User: The target is a serine/threonine-protein phosphatase from Mesangiospermae.

Target sequence: MKKIFGAKKSKDAIQDATSQINKRGESVDEKIKAMDEELERYKEQIRKARPGPSQEAIKARALRLLKHRRLYEEQRNMLKDAKQAMSAMKAANKEMSSRG

Starting antibody Fv, numbered sequentially along each chain: VH: QVQLLESGGKLVKPGGSLRLSCAASGFTFSKHDMIWIRQAPGKGLEWISYILRDGWIMIYADSLMGRFTISRDNAKNSLYLQMNSLRTEDTAVYYCARGLDVPVSPLILEEITDHWGQGTLVTVSS VL: DIVMTQSPLSLPVTPGEPASISCRSSQSLLDDDGVNNLEWYLQKPGQSPQLLIYLASNRASGVPDRFSGSGSGTDFTLKISRVEAEDAGVYYCMQTEHFPYTFGGGTKVEIK

Backbone model:
């Protein structure tokens, strides 16, 4: 997969890259939101459960989900950096056009 | 360099309580999940407890449920183990250990236990 | 709980000879990402454990290349190609696929 979709690393081309960054970002944001909603349900289950093996099993499932969320958060950070780079390129192009 | 230094181990009577500390240095403590492991004299290793880097989730071995409490203070770079209702079988060297996120691929992040402290001895005896 | 079974329990070795240690788990340690959640540790006499191998086959930083790990699922092996005197100690495997994390019973490597 390209850097934007495969997590690891360009055209007129800026428009195409920006579109792919935005599409991937929306997908990642949706997954994080879904995981956060599920984590809130786990928090409530843990709060209501009596201490014991049952509560520990719920915690283990919540932890697994949280670690999976860490991966998506890293992807979101990478996409934010890419989006900032595209914005800087657009601003530079506009400045050169108005001077010239 | 990563350093973990346990303290607080001593002789206590059965039924007593004891709080162990683990001082961390040489890394950003708040970015690492933490673990307690123990080793009874002449015996193997036993995982005890796990705490997330933000302290939200704490997980315990079944044999210790209700008697031990793990906690952390990220502002003080410290991990704690509160041990209550101590029994002679809790006699052990107690180690703290650090979790480390390791990238396996661009799409896979795993956590390993990469560094252990030197241990502190708890003896539970009448 | 996942039971981790190590063999042999004791392994006397002459310096320069190879050594092989087995670790078997009662359940698969292969996760959904295709990664085996198995670590190997060495506890030298009078010291705390130190990480040798993580994720079944990766050497930890500073670990000599005479150490290698292999295996998948439920069967894992730690090999030392040429044992040195400093390799004496107790070797443990640990699984981190399911809570509670569990260790093997240990293999004591003695240098003769």
């Amino acid at each position: 997969m390209k850097k934007i979709f495969g997590a690891k690393k360009s055209k007129d081309a800026i428009q195409d890259a920006t579109s792919q960054i935005n599409k991937r970002g929306e997908s990642v944001d949706e997954k994080i939101k879904a995981m956060d909603e599920e984590l809130e349900r786990y928090k409530e289950q843990i709060r209501k459960a009596r201490p014991g093996p049952s509560q520990e099993a719920i915690k283990a499932r919540a932890l697994r989900l949280l670690k999976h969320r860490r991966l998506y958060e890293e992807q979101r950070n990478m996409l934010k950096d890419a989006k900032q780079a595209m914005s800087a390129m657009k601003a530079a192009n506009k400045e050169m056009s108005s001077r010239g | 360099q990563v350093q973990l230094l346990e303290s607080g181990g001593k002789l206590v009577k059965p039924g007593g309580s004891l709080r162990l500390s683990c001082a961390a240095s040489g890394f950003t403590f708040s970015k690492h999940d933490m673990i307690w492991i123990r080793q009874a004299p002449g015996k193997g290793l036993e995982w005890i407890s796990y705490i997330l880097r933000d302290g939200w989730i704490m997980i315990y071995a079944d044999s210790l449920m209700g008697r031990f409490t793990i906690s952390r203070d990220n502002a003080k770079n410290s991990l704690y183990l509160q041990m209550n209702s101590l029994r002679t079988e809790d006699t052990a060297v107690y180690y703290c250990a650090r979790g480390l996120d390791v990238p396996v691929s661009p799409l896979i992040l795993e956590e390993i236990t990469d560094h252990w402290g030197q241990g502190t001895l708890v003896t539970v005896s009448s | 709980d996942i039971v981790m079974t190590q063999s042999p329990l004791s392994l006397p070795v002459t310096p320069g000879e190879p050594a092989s240690i087995s670790c078997r788990s009662s359940q698969s340690l292969l996760d959904d990402d295709g990664v085996n959640n198995l670590e190997w540790y060495l506890q030298k006499p009078g010291q705390s454990p130190q990480l040798l191998i993580y994720l079944a086959s990766n050497r930890a930083s500073g670990v000599p290349d005479r150490f290698s790990g292999s295996g998948s699922g439920t069967d894992f092996t730690l090999k030392i190609s040429r044992v040195e005197a400093e390799d004496a100690g107790v070797y443990y495997c640990m699984q981190t696929e399911h809570f509670p994390y569990t260790f093997g019973g240990g293999t004591k490597v003695e240098i003769k």

All structures and effects discussed here are computed predictions, not measurements.

What does isoleucine in place of heavy Leu52, in CDR-H2, do?

Model: It is predicted to strengthen binding, and this candidate becomes the working design. Leucine touches target Leu63 and Leu66, whereas isoleucine keeps only Leu66, which heavy Trp56 stops touching. The contacts alone do not explain the gain.

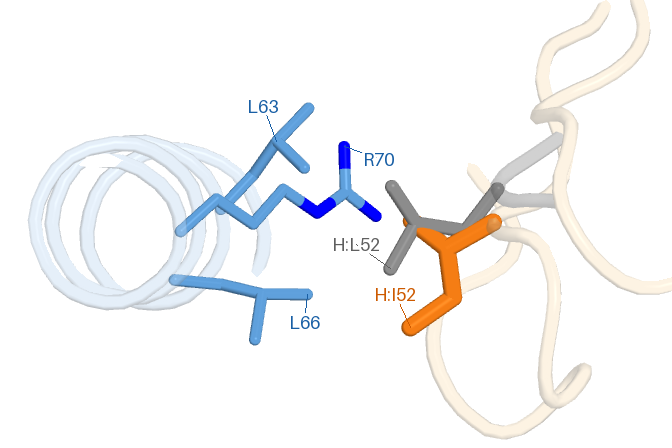
Isoleucine (orange) in place of heavy Leu52 (gray), with target Leu63, Leu66 and Arg70 in blue. Only one of the repeated predictions is pictured each time, with dashes for its possible hydrogen bonds; the text follows the consensus of the predictions, so the two can differ.

User: What about tyrosine in place of heavy Ile108, in CDR-H3, with asparagine in place of light Asp33, in CDR-L1?

Model: Predicted binding is about the same, so neither is kept. Isoleucine rests against target Glu74, while tyrosine only grazes Leu71. The light-chain mutation removes a marginal contact with target His68, and heavy Trp56 picks up target Tyr42.

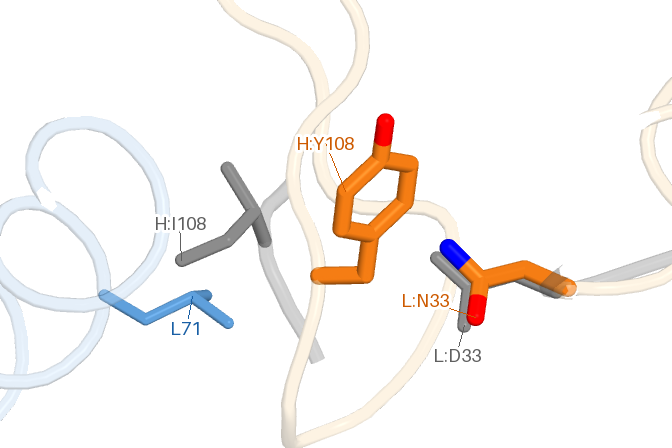
Heavy Tyr108 and light Asn33 with target Leu71, the old binder overlaid on the new pose.

User: And arginine in place of heavy Ile52?

Model: This candidate is predicted to bind far more weakly, so isoleucine stays. Isoleucine sits against target Leu66, but arginine yields no reliable pose. A long, charged side chain probably suits this hydrophobic spot poorly.

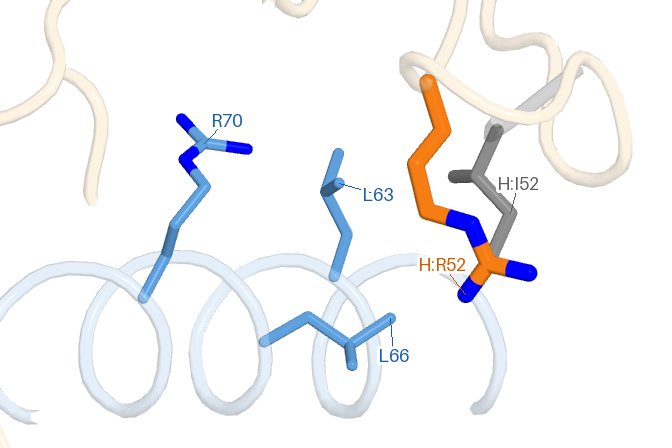
Arginine at heavy 52, with target Leu63, Leu66 and Arg70.

User: How about lysine in place of heavy Pro103 and phenylalanine in place of heavy Pro106, both in CDR-H3?

Model: The pair is expected to enhance affinity and joins the working design. Pro103 only brushes target Glu74, whereas lysine lies against Leu71. Neither residue at 106 makes steady contact. Heavy Tyr50 gains a hydrogen bond and heavy Asp101 a salt bridge, both to target Lys67, while heavy Ile59 reaches target Leu63. Removing two prolines may let the loop settle differently, though neither mutation can be credited alone.

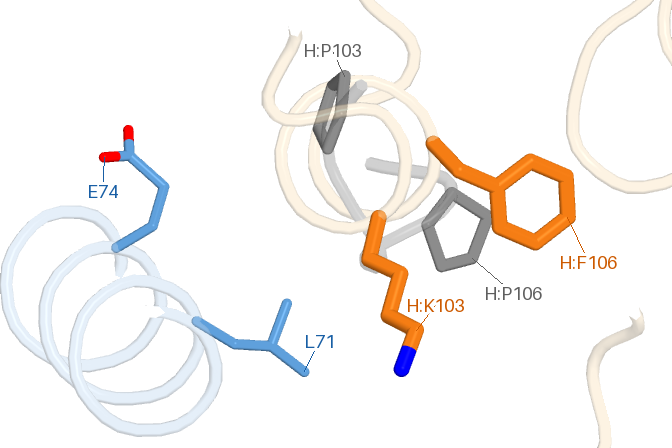
Heavy Lys103 and Phe106, with target Leu71 and Glu74.

User: What happens with lysine in place of heavy Tyr50, in CDR-H2, and serine in place of heavy Asp101, in CDR-H3?

Model: Predicted affinity hardly changes, and the working design stands. Position 50 loses its contacts with target Leu63 and Lys67, and position 101 its salt bridges to target Lys67 and Arg70. The pose shifts, however, and heavy Arg53 pairs with target Glu73, which may partly compensate.

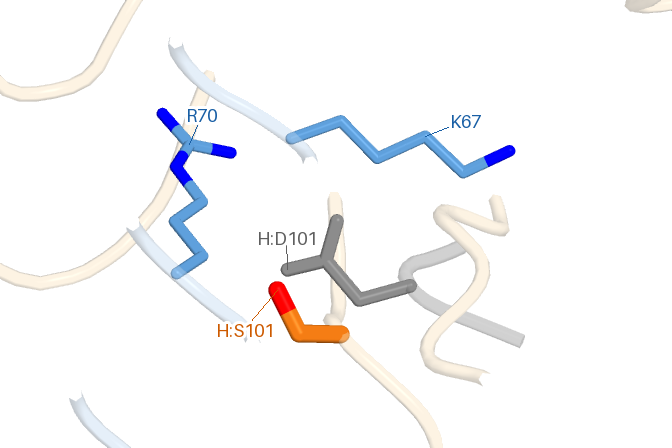
Serine at heavy 101, with target Lys67 and Arg70.

User: And aspartate in place of heavy Tyr50, with phenylalanine in place of heavy Val104, in CDR-H3?

Model: These are predicted to weaken binding greatly and are dropped. Tyrosine's contacts go again, along with valine's packing against target Arg70, Leu71 and Glu74. Neither replacement engages the target, the pose moves, and heavy Asp101 loses both salt bridges. The bulky ring may not fit where valine does, but either mutation could be responsible.

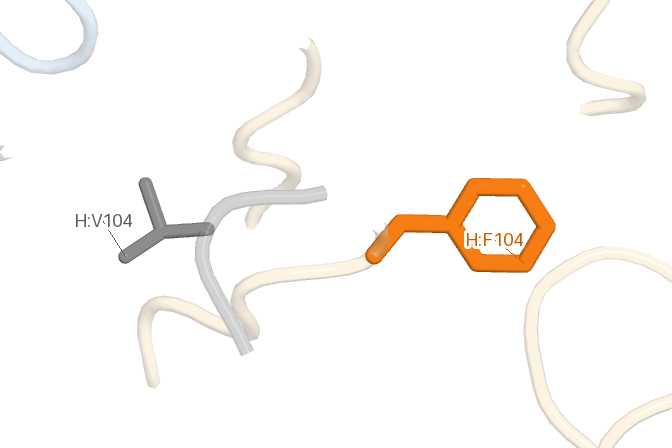
Phenylalanine at heavy 104, the old binder overlaid on the new pose, with no target residue near enough to draw.

User: What about phenylalanine in place of heavy Ile59, in CDR-H2, and threonine in place of heavy Glu111, in CDR-H3?

Model: This candidate is predicted to bind more tightly and becomes the working design. The broader ring keeps isoleucine's contacts with target Lys59 and Leu63 and adds Ala60. Glutamate has no steady contact by this stage, whereas threonine hydrogen-bonds to target Lys67.

The pose also shifts: heavy Lys103 forms a salt bridge with target Glu74, and heavy Leu109 settles against target Lys67 and Arg70. Together these may outweigh the contacts lost by heavy Tyr50 and Tyr60.

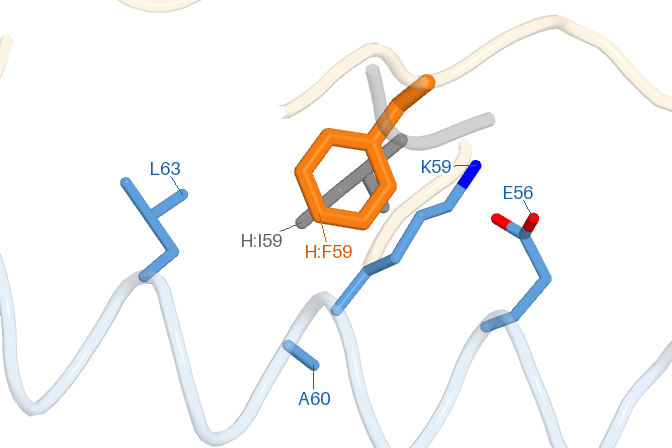
Phenylalanine at heavy 59, with target Glu56, Lys59, Ala60 and Leu63.

User: Suppose CDR-H3 has asparagine in place of heavy Asp101 and tyrosine in place of heavy Leu109?

Model: That is expected to reduce affinity sharply, so both are discarded. The salt bridge to target Arg70 becomes a hydrogen bond. Leucine lies along target Lys67, Arg70 and Leu71, while tyrosine touches Leu71 and Glu74. Heavy Ile52, Lys103 and Thr111 also lose contacts. Since the earlier candidate with serine at 101 holds level, the lost charge may not be the whole explanation.

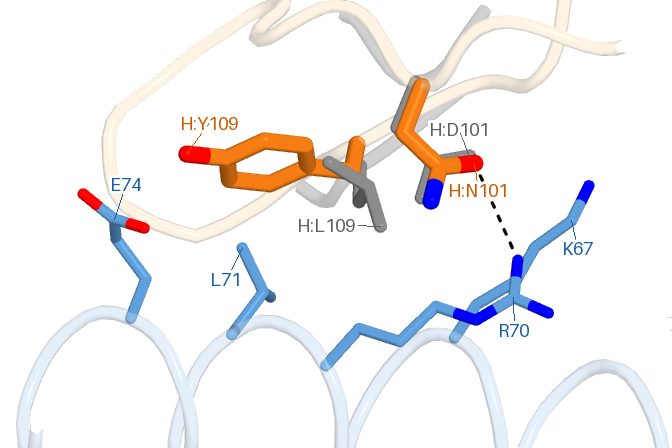
Heavy Tyr109 and Asn101, with target Lys67, Arg70, Leu71 and Glu74.

User: And leucine in place of heavy Arg53, in CDR-H2, with glutamate in place of heavy Asp101?

Model: The pair is predicted to weaken binding and is not kept. Glutamate preserves the salt bridge to target Arg70. Leucine still rests against Arg70 and removes a like-charge pairing, but cannot form arginine's salt bridge to target Glu73. Heavy Ile52 also leaves target Leu66. Those losses may outweigh the relieved repulsion.

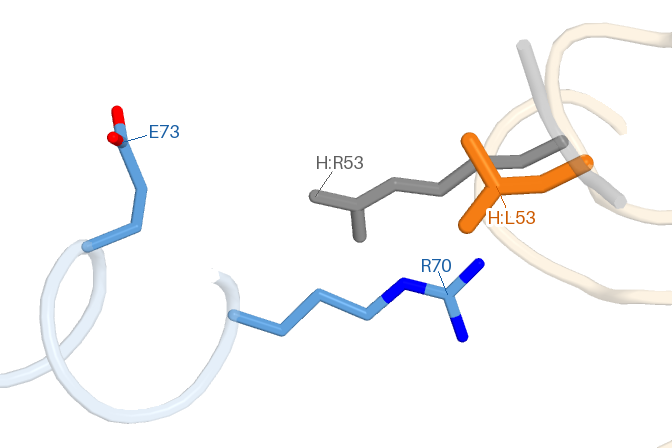
Leucine at heavy 53, with target Arg70 and Glu73.

User: What of phenylalanine in place of heavy Tyr50 and lysine in place of heavy Ile52?

Model: This candidate is predicted to bind much more weakly and is set aside. Position 50 goes from faint contact to nothing steady. Lysine trades target Leu66 for Leu63 and brings positive charge near target Arg70, which loses its salt bridge to heavy Asp33 in CDR-H1. Like the arginine result, this suggests that positive charge is unwelcome at 52.

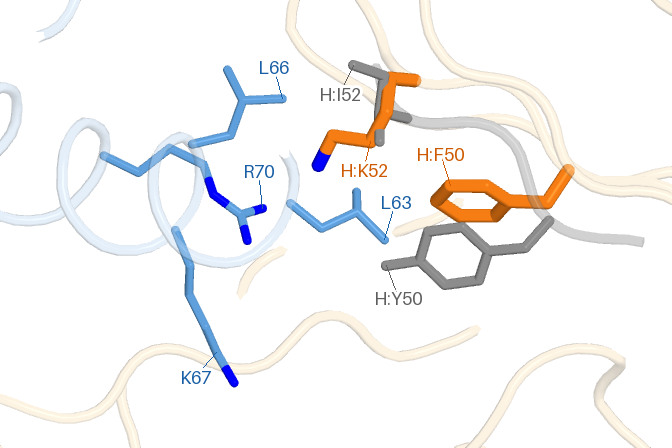
Heavy Lys52 and Phe50, with target Leu63, Leu66, Lys67 and Arg70.

User: How does CDR-H2 fare with tyrosine in place of both heavy Trp56 and heavy Ile57?

Model: The mutations are expected to reduce affinity, so the working design stays. Tryptophan spans target Leu39, Lys43 and Ile46, but the smaller ring reaches only Lys43. Tyr57 keeps target Lys59 and Ala62 and swaps Leu63 for Ile46 and Leu66, while heavy Ile52 loses Leu66. The new packing apparently does not replace the old.

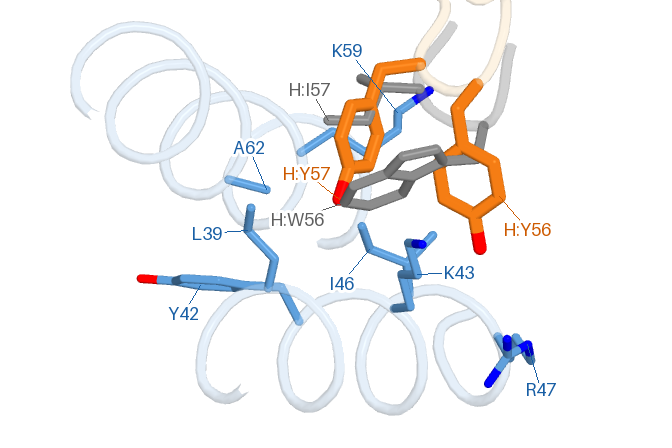
Heavy Tyr56 and Tyr57, with target residues including Leu39, Lys43, Ile46, Lys59 and Ala62.

User: And phenylalanine in place of light Ala60, in CDR-L2?

Model: Predicted binding is essentially unchanged, and alanine stays. Neither side chain makes steady contact with the target.

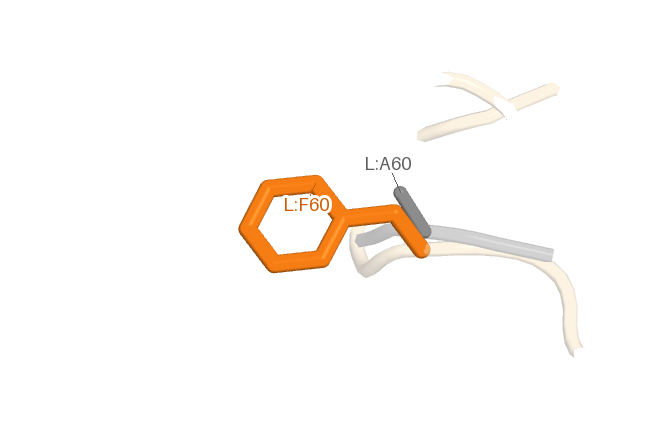
Phenylalanine at light 60, with no target residue near enough to draw.

User: What about arginine in place of heavy Tyr50, with phenylalanine in place of heavy Ser105, in CDR-H3?

Model: The candidate is predicted to bind more weakly and is dropped. Tyrosine skims target Leu63 and Lys67, while arginine puts like charge near Arg70. Position 105 loses its faint touch on target Leu71. Heavy Glu110 gains a salt bridge to target Lys67, but heavy Leu109 and Thr111 lose that residue. Repulsion may contribute, although the earlier candidate with lysine at 50 shows no net penalty.

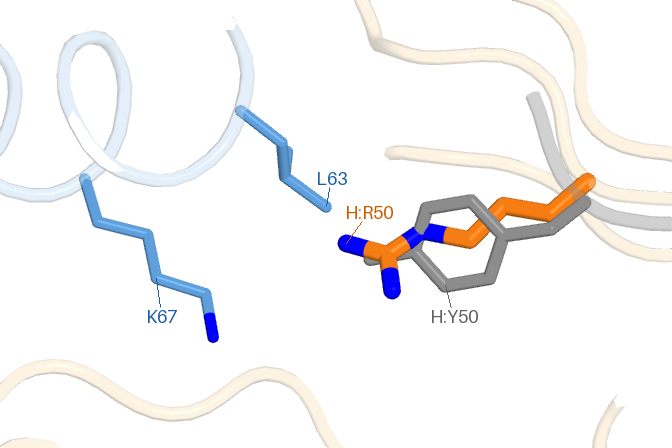
Arginine at heavy 50, with target Leu63 and Lys67.

User: And leucine in place of heavy Phe106?

Model: Expected affinity stays level, and phenylalanine remains. Both side chains merely brush target Leu71 and Gln75.

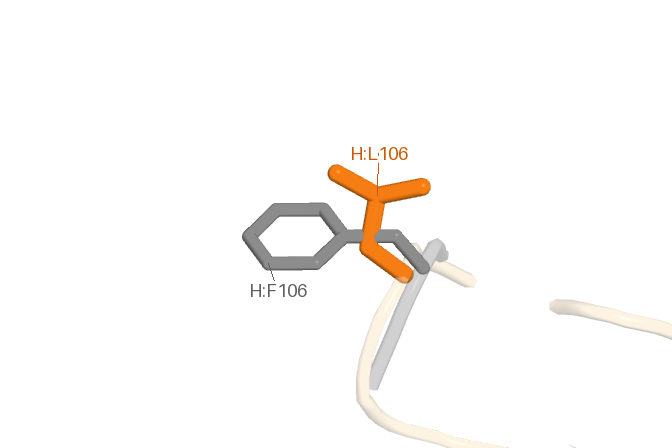
Leucine at heavy 106, with no target residue near enough to draw.

User: What about lysine in place of heavy Leu100, in CDR-H3, with glycine in place of heavy Phe106?

Model: Predicted binding is again similar, and neither is adopted. Position 100 has no steady contact either way, and glycine still grazes target Leu71. The ring at 106 therefore seems dispensable.

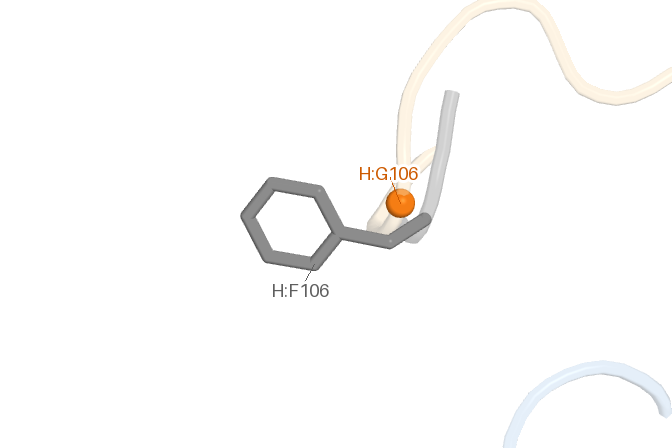
Glycine at heavy 106, with no target residue near enough to draw.

User: And lysine in place of heavy Arg53, with glutamine in place of heavy Thr111?

Model: These are predicted to weaken binding and are not kept. Lysine retains the like-charge contact with target Arg70 but loses the salt bridge to Glu73. Glutamine only skims Arg70, giving up threonine's hydrogen bond to target Lys67, which heavy Leu109 also leaves. Either mutation could account for the decline.

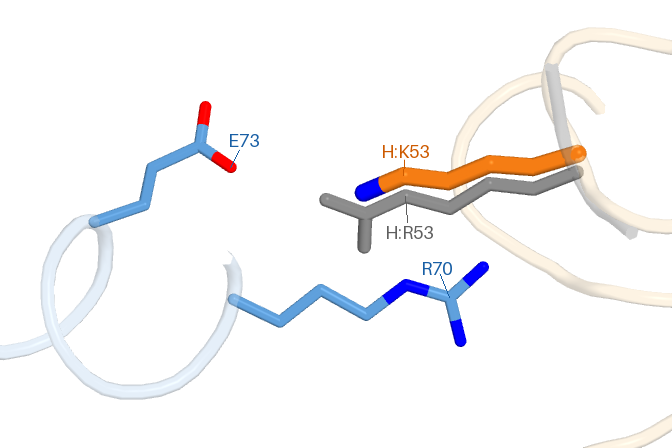
Lysine at heavy 53, with target Arg70 and Glu73.

User: Which design is best overall, and what does this target want?

Model: The best carries heavy Ile52, Phe59, Lys103, Phe106 and Thr111, with the light chain unchanged. It is predicted to bind far more tightly than the starting design, with moderate confidence in the modelled interface.

Its sequence: VH: QVQLLESGGKLVKPGGSLRLSCAASGFTFSKHDMIWIRQAPGKGLEWISYIIRDGWIMFYADSLMGRFTISRDNAKNSLYLQMNSLRTEDTAVYYCARGLDVKVSFLILETITDHWGQGTLVTVSS VL: DIVMTQSPLSLPVTPGEPASISCRSSQSLLDDDGVNNLEWYLQKPGQSPQLLIYLASNRASGVPDRFSGSGSGTDFTLKISRVEAEDAGVYYCMQTEHFPYTFGGGTKVEIK

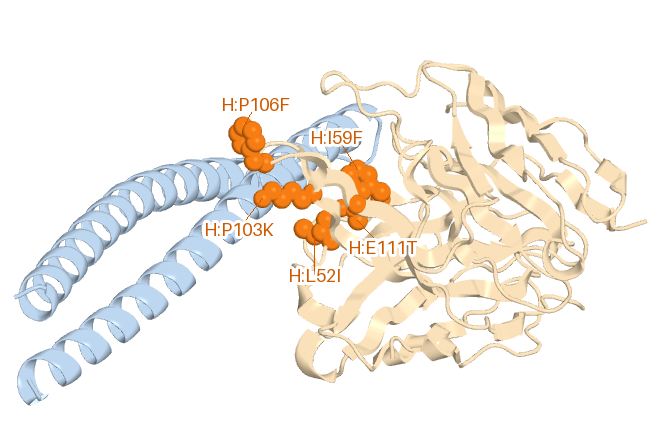
The final complex, target pale blue and binder pale orange, with side chains that differ from the start as orange spheres.

The predictions favor hydrophobic CDR-H2 side chains against the target's helices: heavy Trp56 on Leu39, Lys43 and Ile46, heavy Ile52 on Leu66, and heavy Ile57 and Phe59 around Lys59 and Leu63. Light Phe99 also covers target Leu63, and heavy Met58 adds a backbone hydrogen bond to target Lys59.

Beside that patch, they favor complementary polar partners: heavy Asp33 and Asp101 for target Arg70, heavy Arg53 for target Glu73, heavy Lys103 for target Glu74, and heavy Thr111 for target Lys67. Heavy Leu109 supplies packing along target Lys67, Arg70 and Leu71.

They argue most clearly against positive charge at heavy 52. More tentatively, since these mutations come in pairs, they disfavor aromatic rings at heavy 104 and 109, tyrosines at heavy 56 and 57, and replacing heavy Arg53. Heavy 100 and 106 and light 60 appear tolerant, with no predicted gain from the alternatives tried.